# A two-helix minibinder against a spider protein kinase domain: residue-level substitutions

The most distinctive residue of this site is an aspartate in the target's catalytic loop, in the histidine-leucine-aspartate motif that protein kinases use for phosphate transfer. The target is a protein kinase domain-containing protein from *Araneus ventricosus*, and the binder is a 63-residue minibinder.

Target sequence: MSFERIEILYSYLYADLGRHRDIKQVDPRTIGLLETQFGYTDPKLLGKGSFGTVIRFQRLEGGEDIAIKCLSPKDVREGERKLWIKLRHPNLVTLLDANVCWPLNVVCFEMRAFPKDLMTAVQENEYLKSPLALQQLKIWLYQVLCGLNFLHNTELCHLDLKPDNVLISRWTARAMIGDFSCLSQKPSKIKR

Starting binder sequence: MSYKEKLEKELDFLKWFEKILDRDIPELDKDDDGDDDDDDDIKFLEILKKMLKKAIDYLKENI

Computed backbone of the complex, before any changes:
């Protein structure tokens, strides 16, 4: 295994090892509203930062777990407001629903919850030393490139693609690009 | 973060892909008898490199 590859992966790791995964860090009024208004239960914090707060829930009626991204309406970016709803591709995370949760004036984006992202998957030492694990990584990279090719062919740029934003499906092991907050239309350039 | 800085960071991620694709997979089992499998792997790798170059070129045109 190349020492340089390990250090590149570790630089991504060092940026993220803060552990803000305690659900108590989320406003209990937001949790209560989501549970009572949408029939969600068993909340777990997936992430919190300037991008907003992402909470995993189970549905009361059963089914796949869901992830809810919550943020102030003023913090919603054009990629999430106007572009994400139009994206339909096997390698792009699908927006299932979007709502404003009154009275807290919080925008909520609903998507499927995924058990793993590419950063976590690559942290496992075996992927860089085993032909089978390395082959799986190449398949995931192919799937990311398929999603990215779709965006580029529709004149969009993701602008925040990184291993943390590639999610791995539990059942199909499919890679999907997520986090479209920076997604934007390719700017027109004036020729020189 | 500016548009250009975001593009440059995304290019760094795609260059990481490029390093992964340039890695030769060590032969772990010569009993694998993978002549046909090796040909399929080589064709798959060529497809990946072509797709990756296309994505990288697209981002560079926007810087």
């Amino acid at each position: 295994m190349s020492f340089e590859r390990i250090e590149i992966l570790y630089s991504y790791l060092y940026a993220d090892l803060g552990r803000h995964r305690d659900i108590k860090q989320v406003d209990p009024r937001t949790i209560g509203l989501l549970e009572t208004q949408f029939g969600y239960t068993d909340p777990k914090l997936l992430g919190k930062g300037s991008f907003g707060t992402v909470i995993r829930f189970q549905r009361l009626e059963g089914g796949e777990d869901i992830a809810i991204k919550c943020l102030s309406p003023k913090d919603v970016r054009e990629g999430e407001r106007k572009l994400w709803i139009k994206l339909r591709h096997p390698n792009l995370v699908t927006l299932l629903d979007a709502n404003v949760c009154w009275p807290l004036n919080v925008v909520c984006f609903e998507m499927r919850a995924f058990p793993k992202d590419l950063m976590t998957a690559v942290q496992e030492n075996e992927y860089l030393k085993s032909p089978l694990a390395l082959q799986q990584l190449k398949i995931w990279l192919y799937q990311v490139l398929c999603g990215l090719n779709f965006l580029h062919n529709t004149e969009l740029c993701h602008l925040d693609l990184k291993p943390d934003n590639v999610l791995i499906s539990r059942w199909t092991a499919r890679a999907m690009i997520g986090d479209f907050s920076c997604l934007s239309q390719k700017p027109s350039k004036i020729k020189r | 973060m500016s548009y250009k800085e975001k593009l440059e960071k995304e290019l760094d991620f795609l260059k990481w892909f490029e390093k992964i694709l340039d890695r030769d997979i060590p032969e772990l089992d010569k009993d694998d008898d993978g002549d046909d499998d090796d040909d399929d792997d080589i064709k798959f790798l060529e497809i990946l490199k072509k797709m990756l170059k296309k994505a990288i070129d697209y981002l560079k045109e926007n810087i």

That aspartate is D160. In the starting model, the binder's E10 hydrogen-bonds to the target backbone at L159, D160 and L161. Around this loop lie a largely hydrophobic helical surface (L137 to H152) and a corner formed by C157 and K186. Binder helix 1 meets the loop and part of the helical surface; helix 2 runs from K138 and Y142 toward K186.

Every structure and every verdict on binding here comes from computational prediction; nothing was measured. Each mutant is compared with the parent sequence, the best design so far, which changes only when a substitution is predicted to be beneficial.

## The leucine-rich helix and the catalytic loop

The first mutant carries F17K, in the middle of binder helix 1. It is predicted to be strongly deleterious. In the parent sequence, F17 lies against the target's L141, V144 and L145. With lysine, the modelling settles on no reliable bound arrangement, so no replacement contacts can be read. A likely reason is that a charged side chain is poorly suited to this greasy surface.

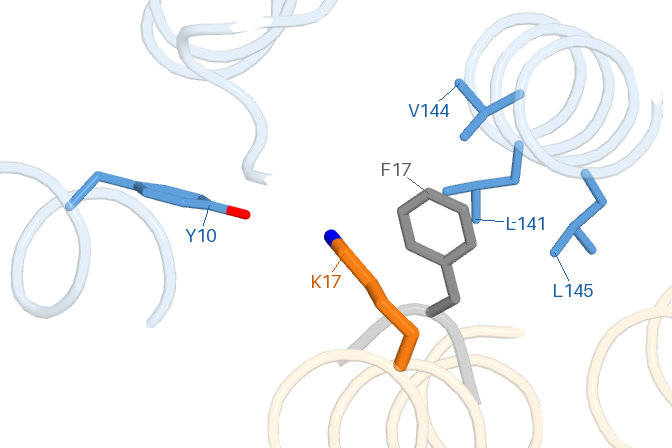
Close-up of F17K, with the old side chain in gray, the new one in orange and target residues Y10, L141, V144 and L145 in blue. In every panel, a dashed line is a polar contact in that particular model; the text counts only contacts that most of the models share.

E10A, at the helix 1 position facing the catalytic loop, is predicted to be deleterious. The glutamate side chain hydrogen-bonds to the target backbone at L159, D160 and L161 and also rests on L161. Alanine keeps only a marginal touch on L161. The binder's L14 also loses its contact with the target's L148. The loss of polar bonding, which alanine's side chain cannot supply, probably contributes.

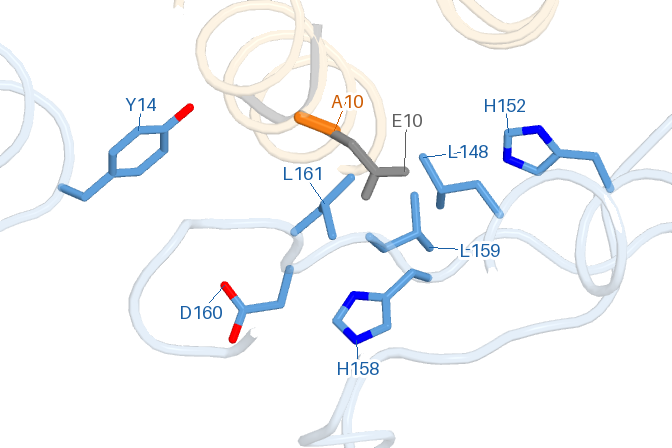
Close-up of E10A, with target residues Y14, L148, H152, H158, L159, D160 and L161 drawn.

## The K138 and Y142 surface and the first helix

F44D falls near the start of binder helix 2, and the substitution is predicted to be deleterious. The phenylalanine sits against the target's K138 and Y142; the aspartate makes no lasting contact with either. Although its negative charge could in principle attract K138, the model shows no such pairing. The lost aromatic surface is the simpler inference.

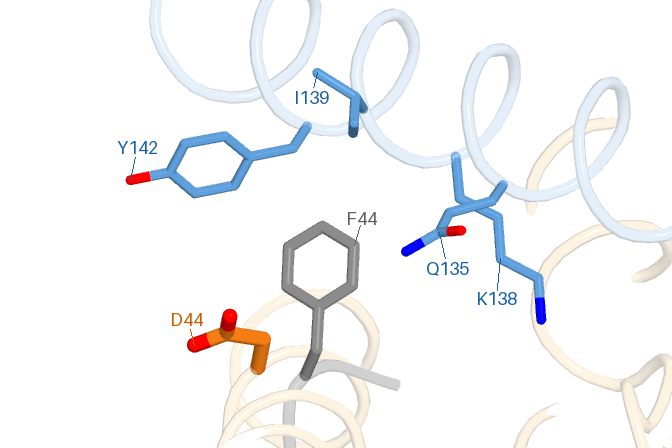
Close-up of F44D, with target residues Q135, K138, I139 and Y142 drawn.

W16F, on helix 1, is predicted to be neutral. The tryptophan touches the target's L9, and the smaller phenylalanine makes no steady contact. Elsewhere, the binder's L21 gains L141 and L48 gains K138, while F17 loses V144 and L145 and I20 loses L141. These gains and losses may roughly offset one another. The parent sequence keeps W16.

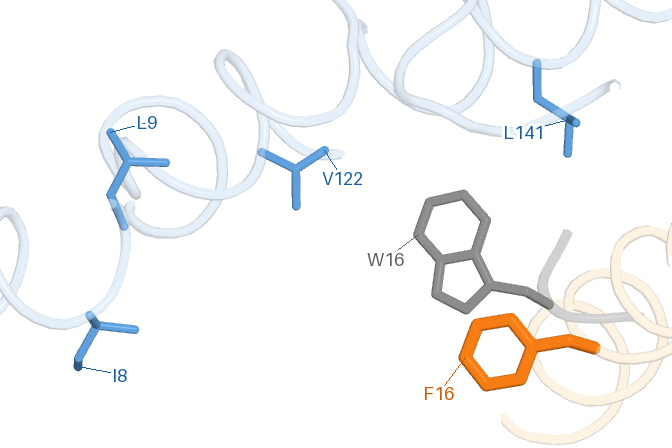
Close-up of W16F, with target residues I8, L9, V122 and L141 drawn.

## The H152 and K186 corner and the catalytic loop

The next mutant, Y58Q, changes a residue late in helix 2 and is predicted to be deleterious. Y58 packs against the target's H152, C157 and K186, and its side chain hydrogen-bonds to the backbone of L156. Glutamine keeps H152, adding a hydrogen bond there, but gives up the other three partners. E10 also loses its bonds to the D160 and L161 backbone. One new polar bond apparently does not repay the loss of a broad aromatic side chain.

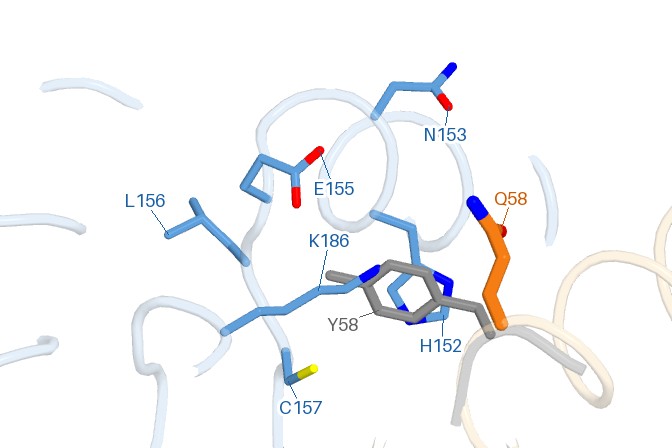
Close-up of Y58Q, with target residues H152, N153, E155, L156, C157 and K186 drawn.

Back at the catalytic loop, E10L is predicted to be strongly deleterious. The glutamate's bonds to the target backbone at L159, D160 and L161 have no counterpart in leucine, whose side chain cannot hydrogen-bond. The mutant yields no dependable model of the complex, so its own contacts remain unknown. Nearby L161 is hydrophobic, but that alone does not make a greasy side chain acceptable here.

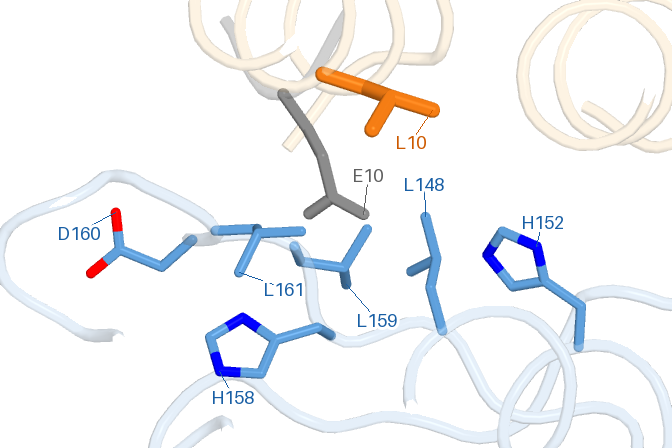
Close-up of E10L, with target residues L148, H152, H158, L159, D160 and L161 drawn.

## The second helix and the loop beside it

F44W exchanges one aromatic residue for a larger one, and is predicted to be deleterious. Where F44 reaches both K138 and Y142 on the target, W44 retains only Y142. Aromatic character is therefore not sufficient at this position; the larger ring system may fit less well beside K138.

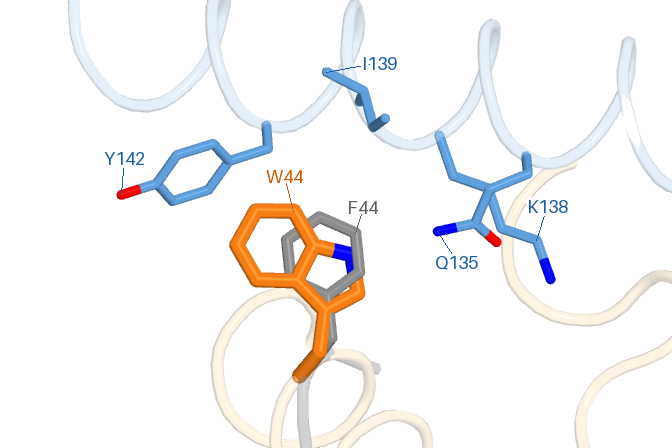
Close-up of F44W, with target residues Q135, K138, I139 and Y142 drawn.

For A55F, in the second half of helix 2, the substitution is predicted to be strongly deleterious. A55 makes only slight contact with the target's L145, L148 and H152. Phenylalanine might seem able to fill out those contacts, yet the modelled complex loses its definition altogether. Its extra bulk is the likeliest problem, since the surrounding surface otherwise suits a hydrophobic residue.

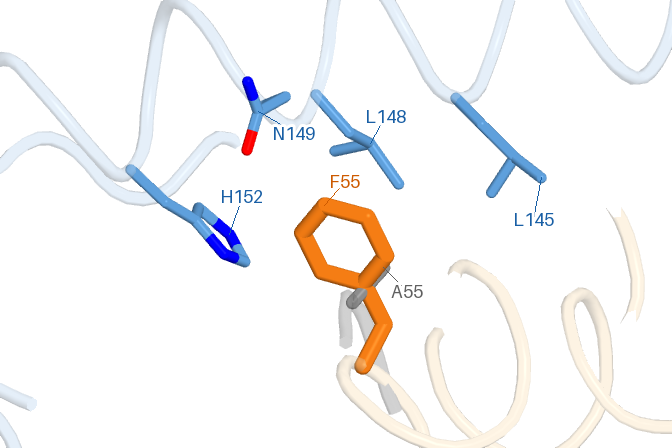
Close-up of A55F, with target residues L145, L148, N149 and H152 drawn.

E10F places an aromatic residue opposite the catalytic loop and is predicted to be strongly deleterious. As with leucine, no trustworthy placement of the binder emerges. Phenylalanine offers hydrophobic surface for L161 but cannot replace the glutamate side chain's hydrogen bonds to the target backbone at L159, D160 and L161.

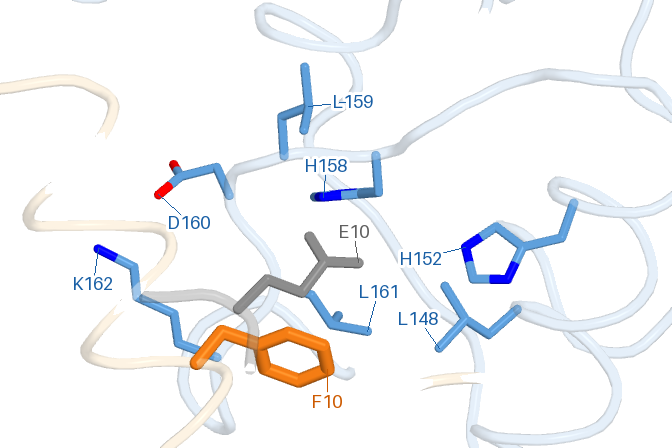
Close-up of E10F, with target residues L148, H152, H158, L159, D160, L161 and K162 drawn.

K54P, well inside helix 2, is predicted to be deleterious. K54 hydrogen-bonds to the target's N149; proline has no side-chain group that could do so and makes no stable contact. E10 also loses its bond to the D160 backbone. Proline often disturbs a helix when placed within it, which may add to the cost, although the contacts do not test this.

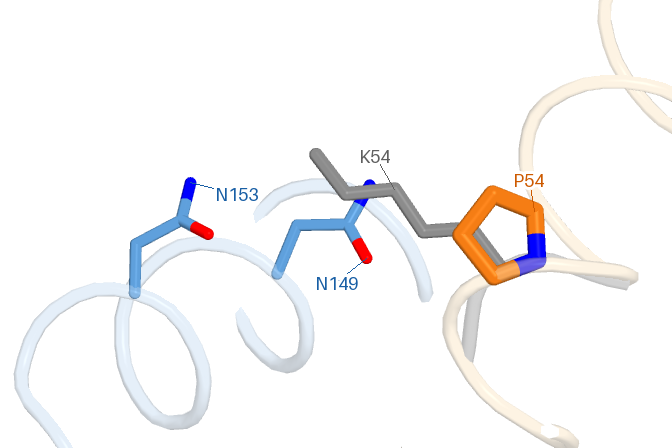
Close-up of K54P, with target residues N149 and N153 drawn.

## From L159 to the Y142 surface

L7W, near the start of helix 1, is predicted to be strongly deleterious. The parent leucine packs against the target's L159. With tryptophan, the prediction no longer places the binder with any confidence. Both side chains are largely hydrophobic, so size is the more plausible difficulty.

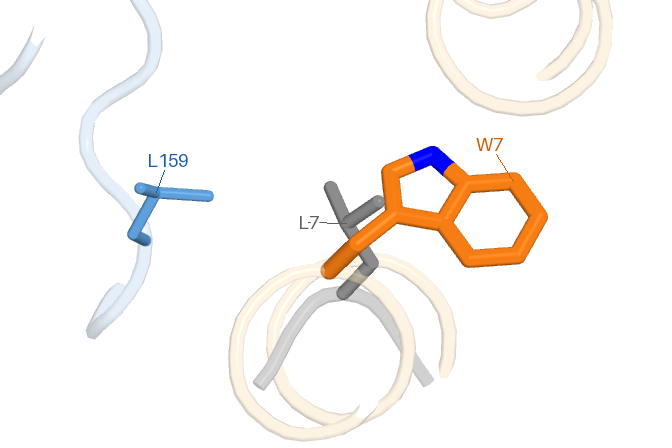
Close-up of L7W, with target residue L159 drawn.

F44S returns to the start of helix 2 and is predicted to be deleterious. Serine makes no lasting contact with the target, whereas F44 covers K138 and Y142. Its small polar side chain probably offers too little surface. Aspartate, tryptophan and serine thus each lose at least the K138 contact.

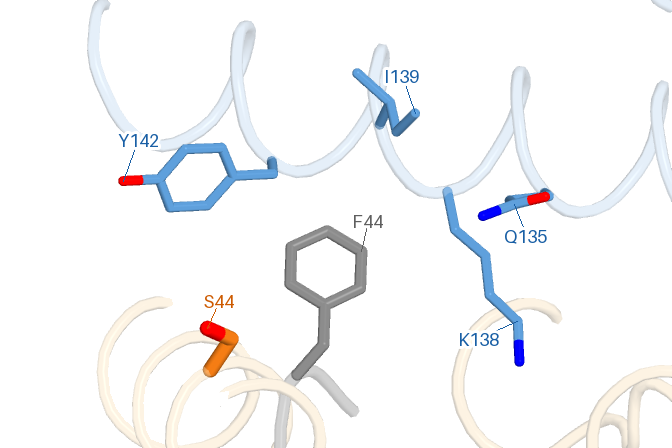
Close-up of F44S, with target residues Q135, K138, I139 and Y142 drawn.

L48P, one helical turn beyond F44, is predicted to be beneficial. Proline keeps the leucine's contact with the target's Y142. Meanwhile, the backbone of the binder's L21 gains a hydrogen bond to K138, and M51 gains a contact with N149. These additions may help, but the contacts do not show how proline brings them about. Position 48 is nearer the start of the helix than position 54, where proline is predicted to be harmful. The substitution is carried forward, so the parent sequence now contains P48.

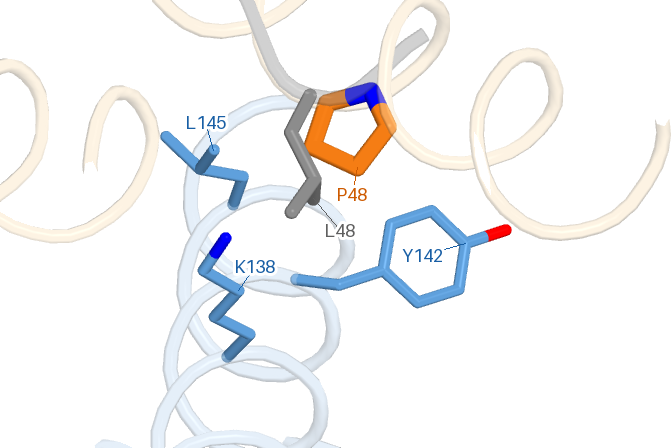
Close-up of L48P, with target residues K138, Y142 and L145 drawn.

## The C157 and K186 corner, the loop and N149

N62M, at the end of helix 2, is predicted to be beneficial. N62 touches only the target's K186, while M62 covers both C157 and K186. The binder's E61 also forms a salt bridge with K186, and P26 gains P131, against the loss of L59's contact with H152. Methionine's longer, less polar side chain plausibly suits this corner better. The parent sequence now carries both P48 and M62.

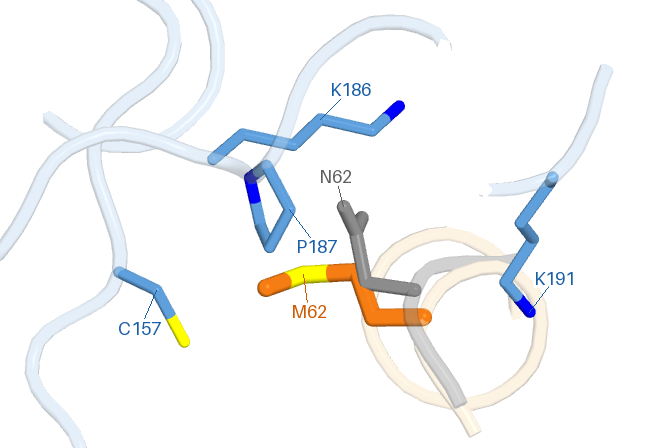
Close-up of N62M, with target residues C157, K186, P187 and K191 drawn.

E10S, tested in this updated background, is predicted to be neutral. Serine keeps a side-chain hydrogen bond to the L161 backbone and still rests on L161, though the bonds at L159 and D160 disappear. I20 gains the target's Y127, while L14 loses L148 and M51 loses N149. Retaining some polar bonding may explain why serine fares better than alanine, leucine or phenylalanine, but those were tried in the earlier background. E10 stays.

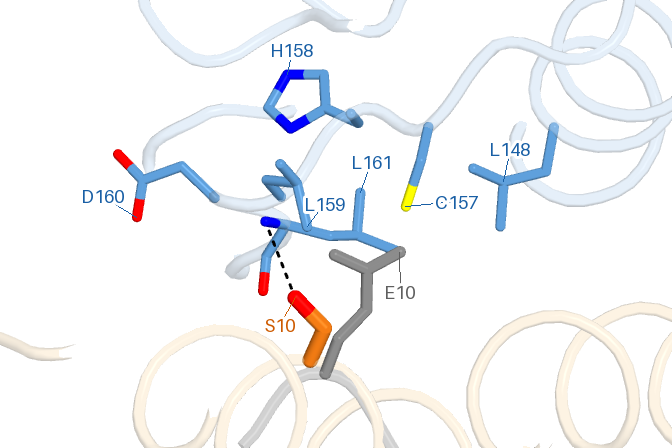
Close-up of E10S, with target residues L148, C157, H158, L159, D160 and L161 drawn.

M51R, halfway along helix 2, is predicted to be deleterious. The listed contacts do not explain this: arginine keeps Y142, L145, C146 and N149, and adds a hydrogen bond to N149. Even I47 gains contact with Y142. One possibility is that placing a charge beside hydrophobic L145 costs more than the new bond returns.

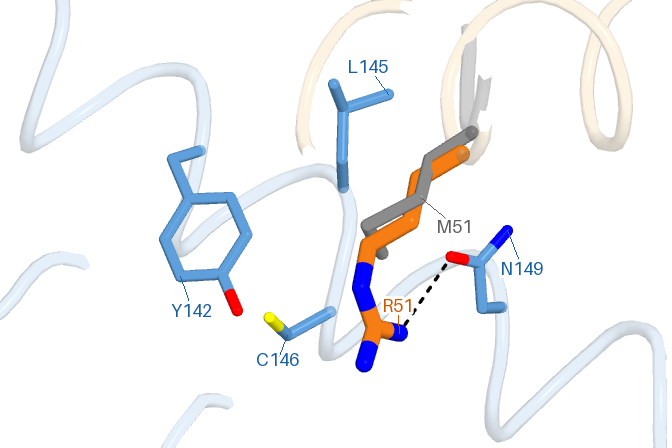
Close-up of M51R, with target residues Y142, L145, C146 and N149 drawn.

## The L159 to K162 edge

K6W, in the first turns of helix 1, is predicted to be strongly deleterious. K6 packs on the target's L159, but tryptophan only grazes L159 and D160. Y3 loses P187 as well. The bulky aromatic ring seems a poor substitute for lysine's slender, flexible chain.

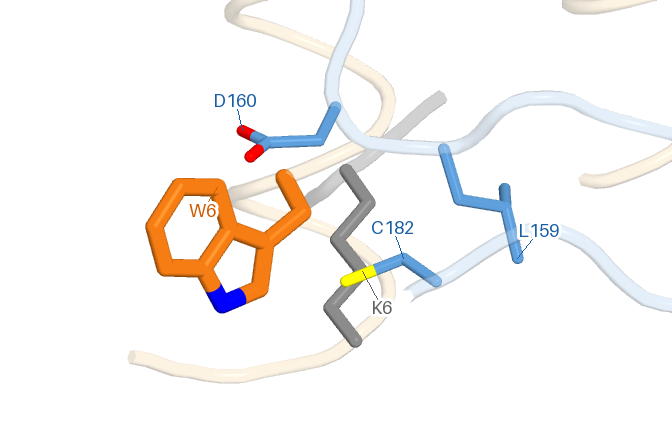
Close-up of K6W, with target residues L159, D160 and C182 drawn.

K9R, also on helix 1, is predicted to be neutral. K9 has no steady target contact, and R9 comes near K162, which bears the same charge. The E61 backbone gains a hydrogen bond to K189 and M62 gains P187, while K6 loses L159. Keeping the positive charge makes this a mild exchange, and the shifts elsewhere may balance. K9 is retained.

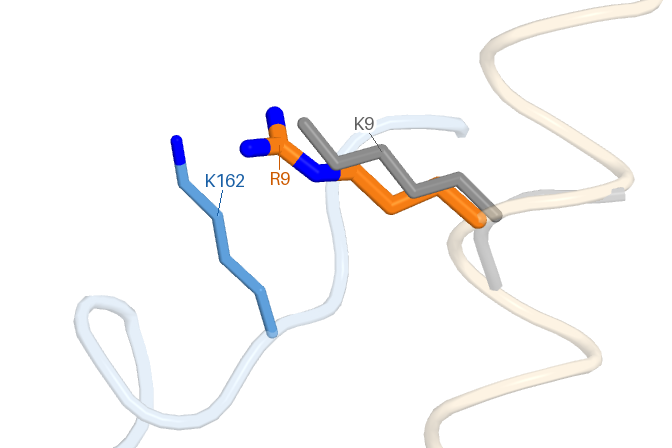
Close-up of K9R, with target residue K162 drawn.

## The resulting interface

The best design combines L48P and N62M. It is predicted to be strongly beneficial relative to the starting sequence, with a confident modelled interface.

Final binder sequence: MSYKEKLEKELDFLKWFEKILDRDIPELDKDDDGDDDDDDDIKFLEIPKKMLKKAIDYLKEMI

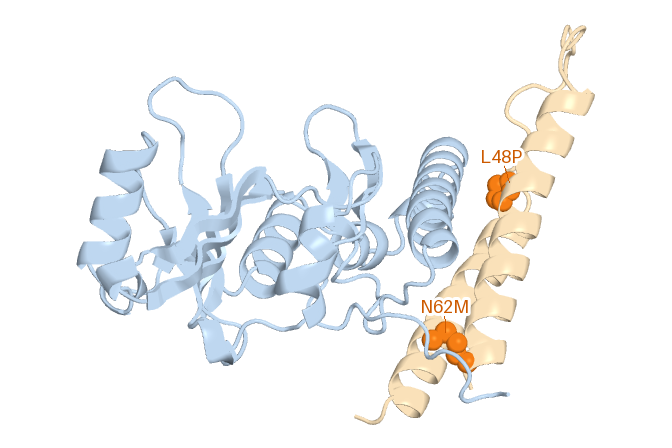
The whole final complex, with the target pale blue, the binder pale orange and the side chains that differ from the start shown as orange spheres.

## What this target wants from a binder

The predictions favor a polar side chain at position 10, facing the target's L159 to L161 backbone. Glutamate makes the most bonds there, and serine is tolerated in the later background. Alanine, leucine and phenylalanine are disfavored.

Along the helical surface, they favor phenylalanine at 17 over lysine, and methionine at 51 over arginine, though the latter preference is not explained by contacts. Position 44 favors phenylalanine over aspartate, serine or tryptophan. That evidence comes from the starting background, and F44 has no listed contact in the final model.

Near L159, leucine at 7 and lysine at 6 are preferred to tryptophan. Position 55 favors small alanine over phenylalanine. Positions 9 and 16 tolerate the one conservative change tried at each.

At the C157 and K186 corner, tyrosine at 58 and methionine at 62 are favored, with E61 supplying a charge partner for K186. Proline is favored at 48 but not at 54, so its effect depends on position. In general, the predictions advise against oversized aromatics in tight places, charges against the leucine-rich helix, and the loss of polar bonding at the catalytic loop.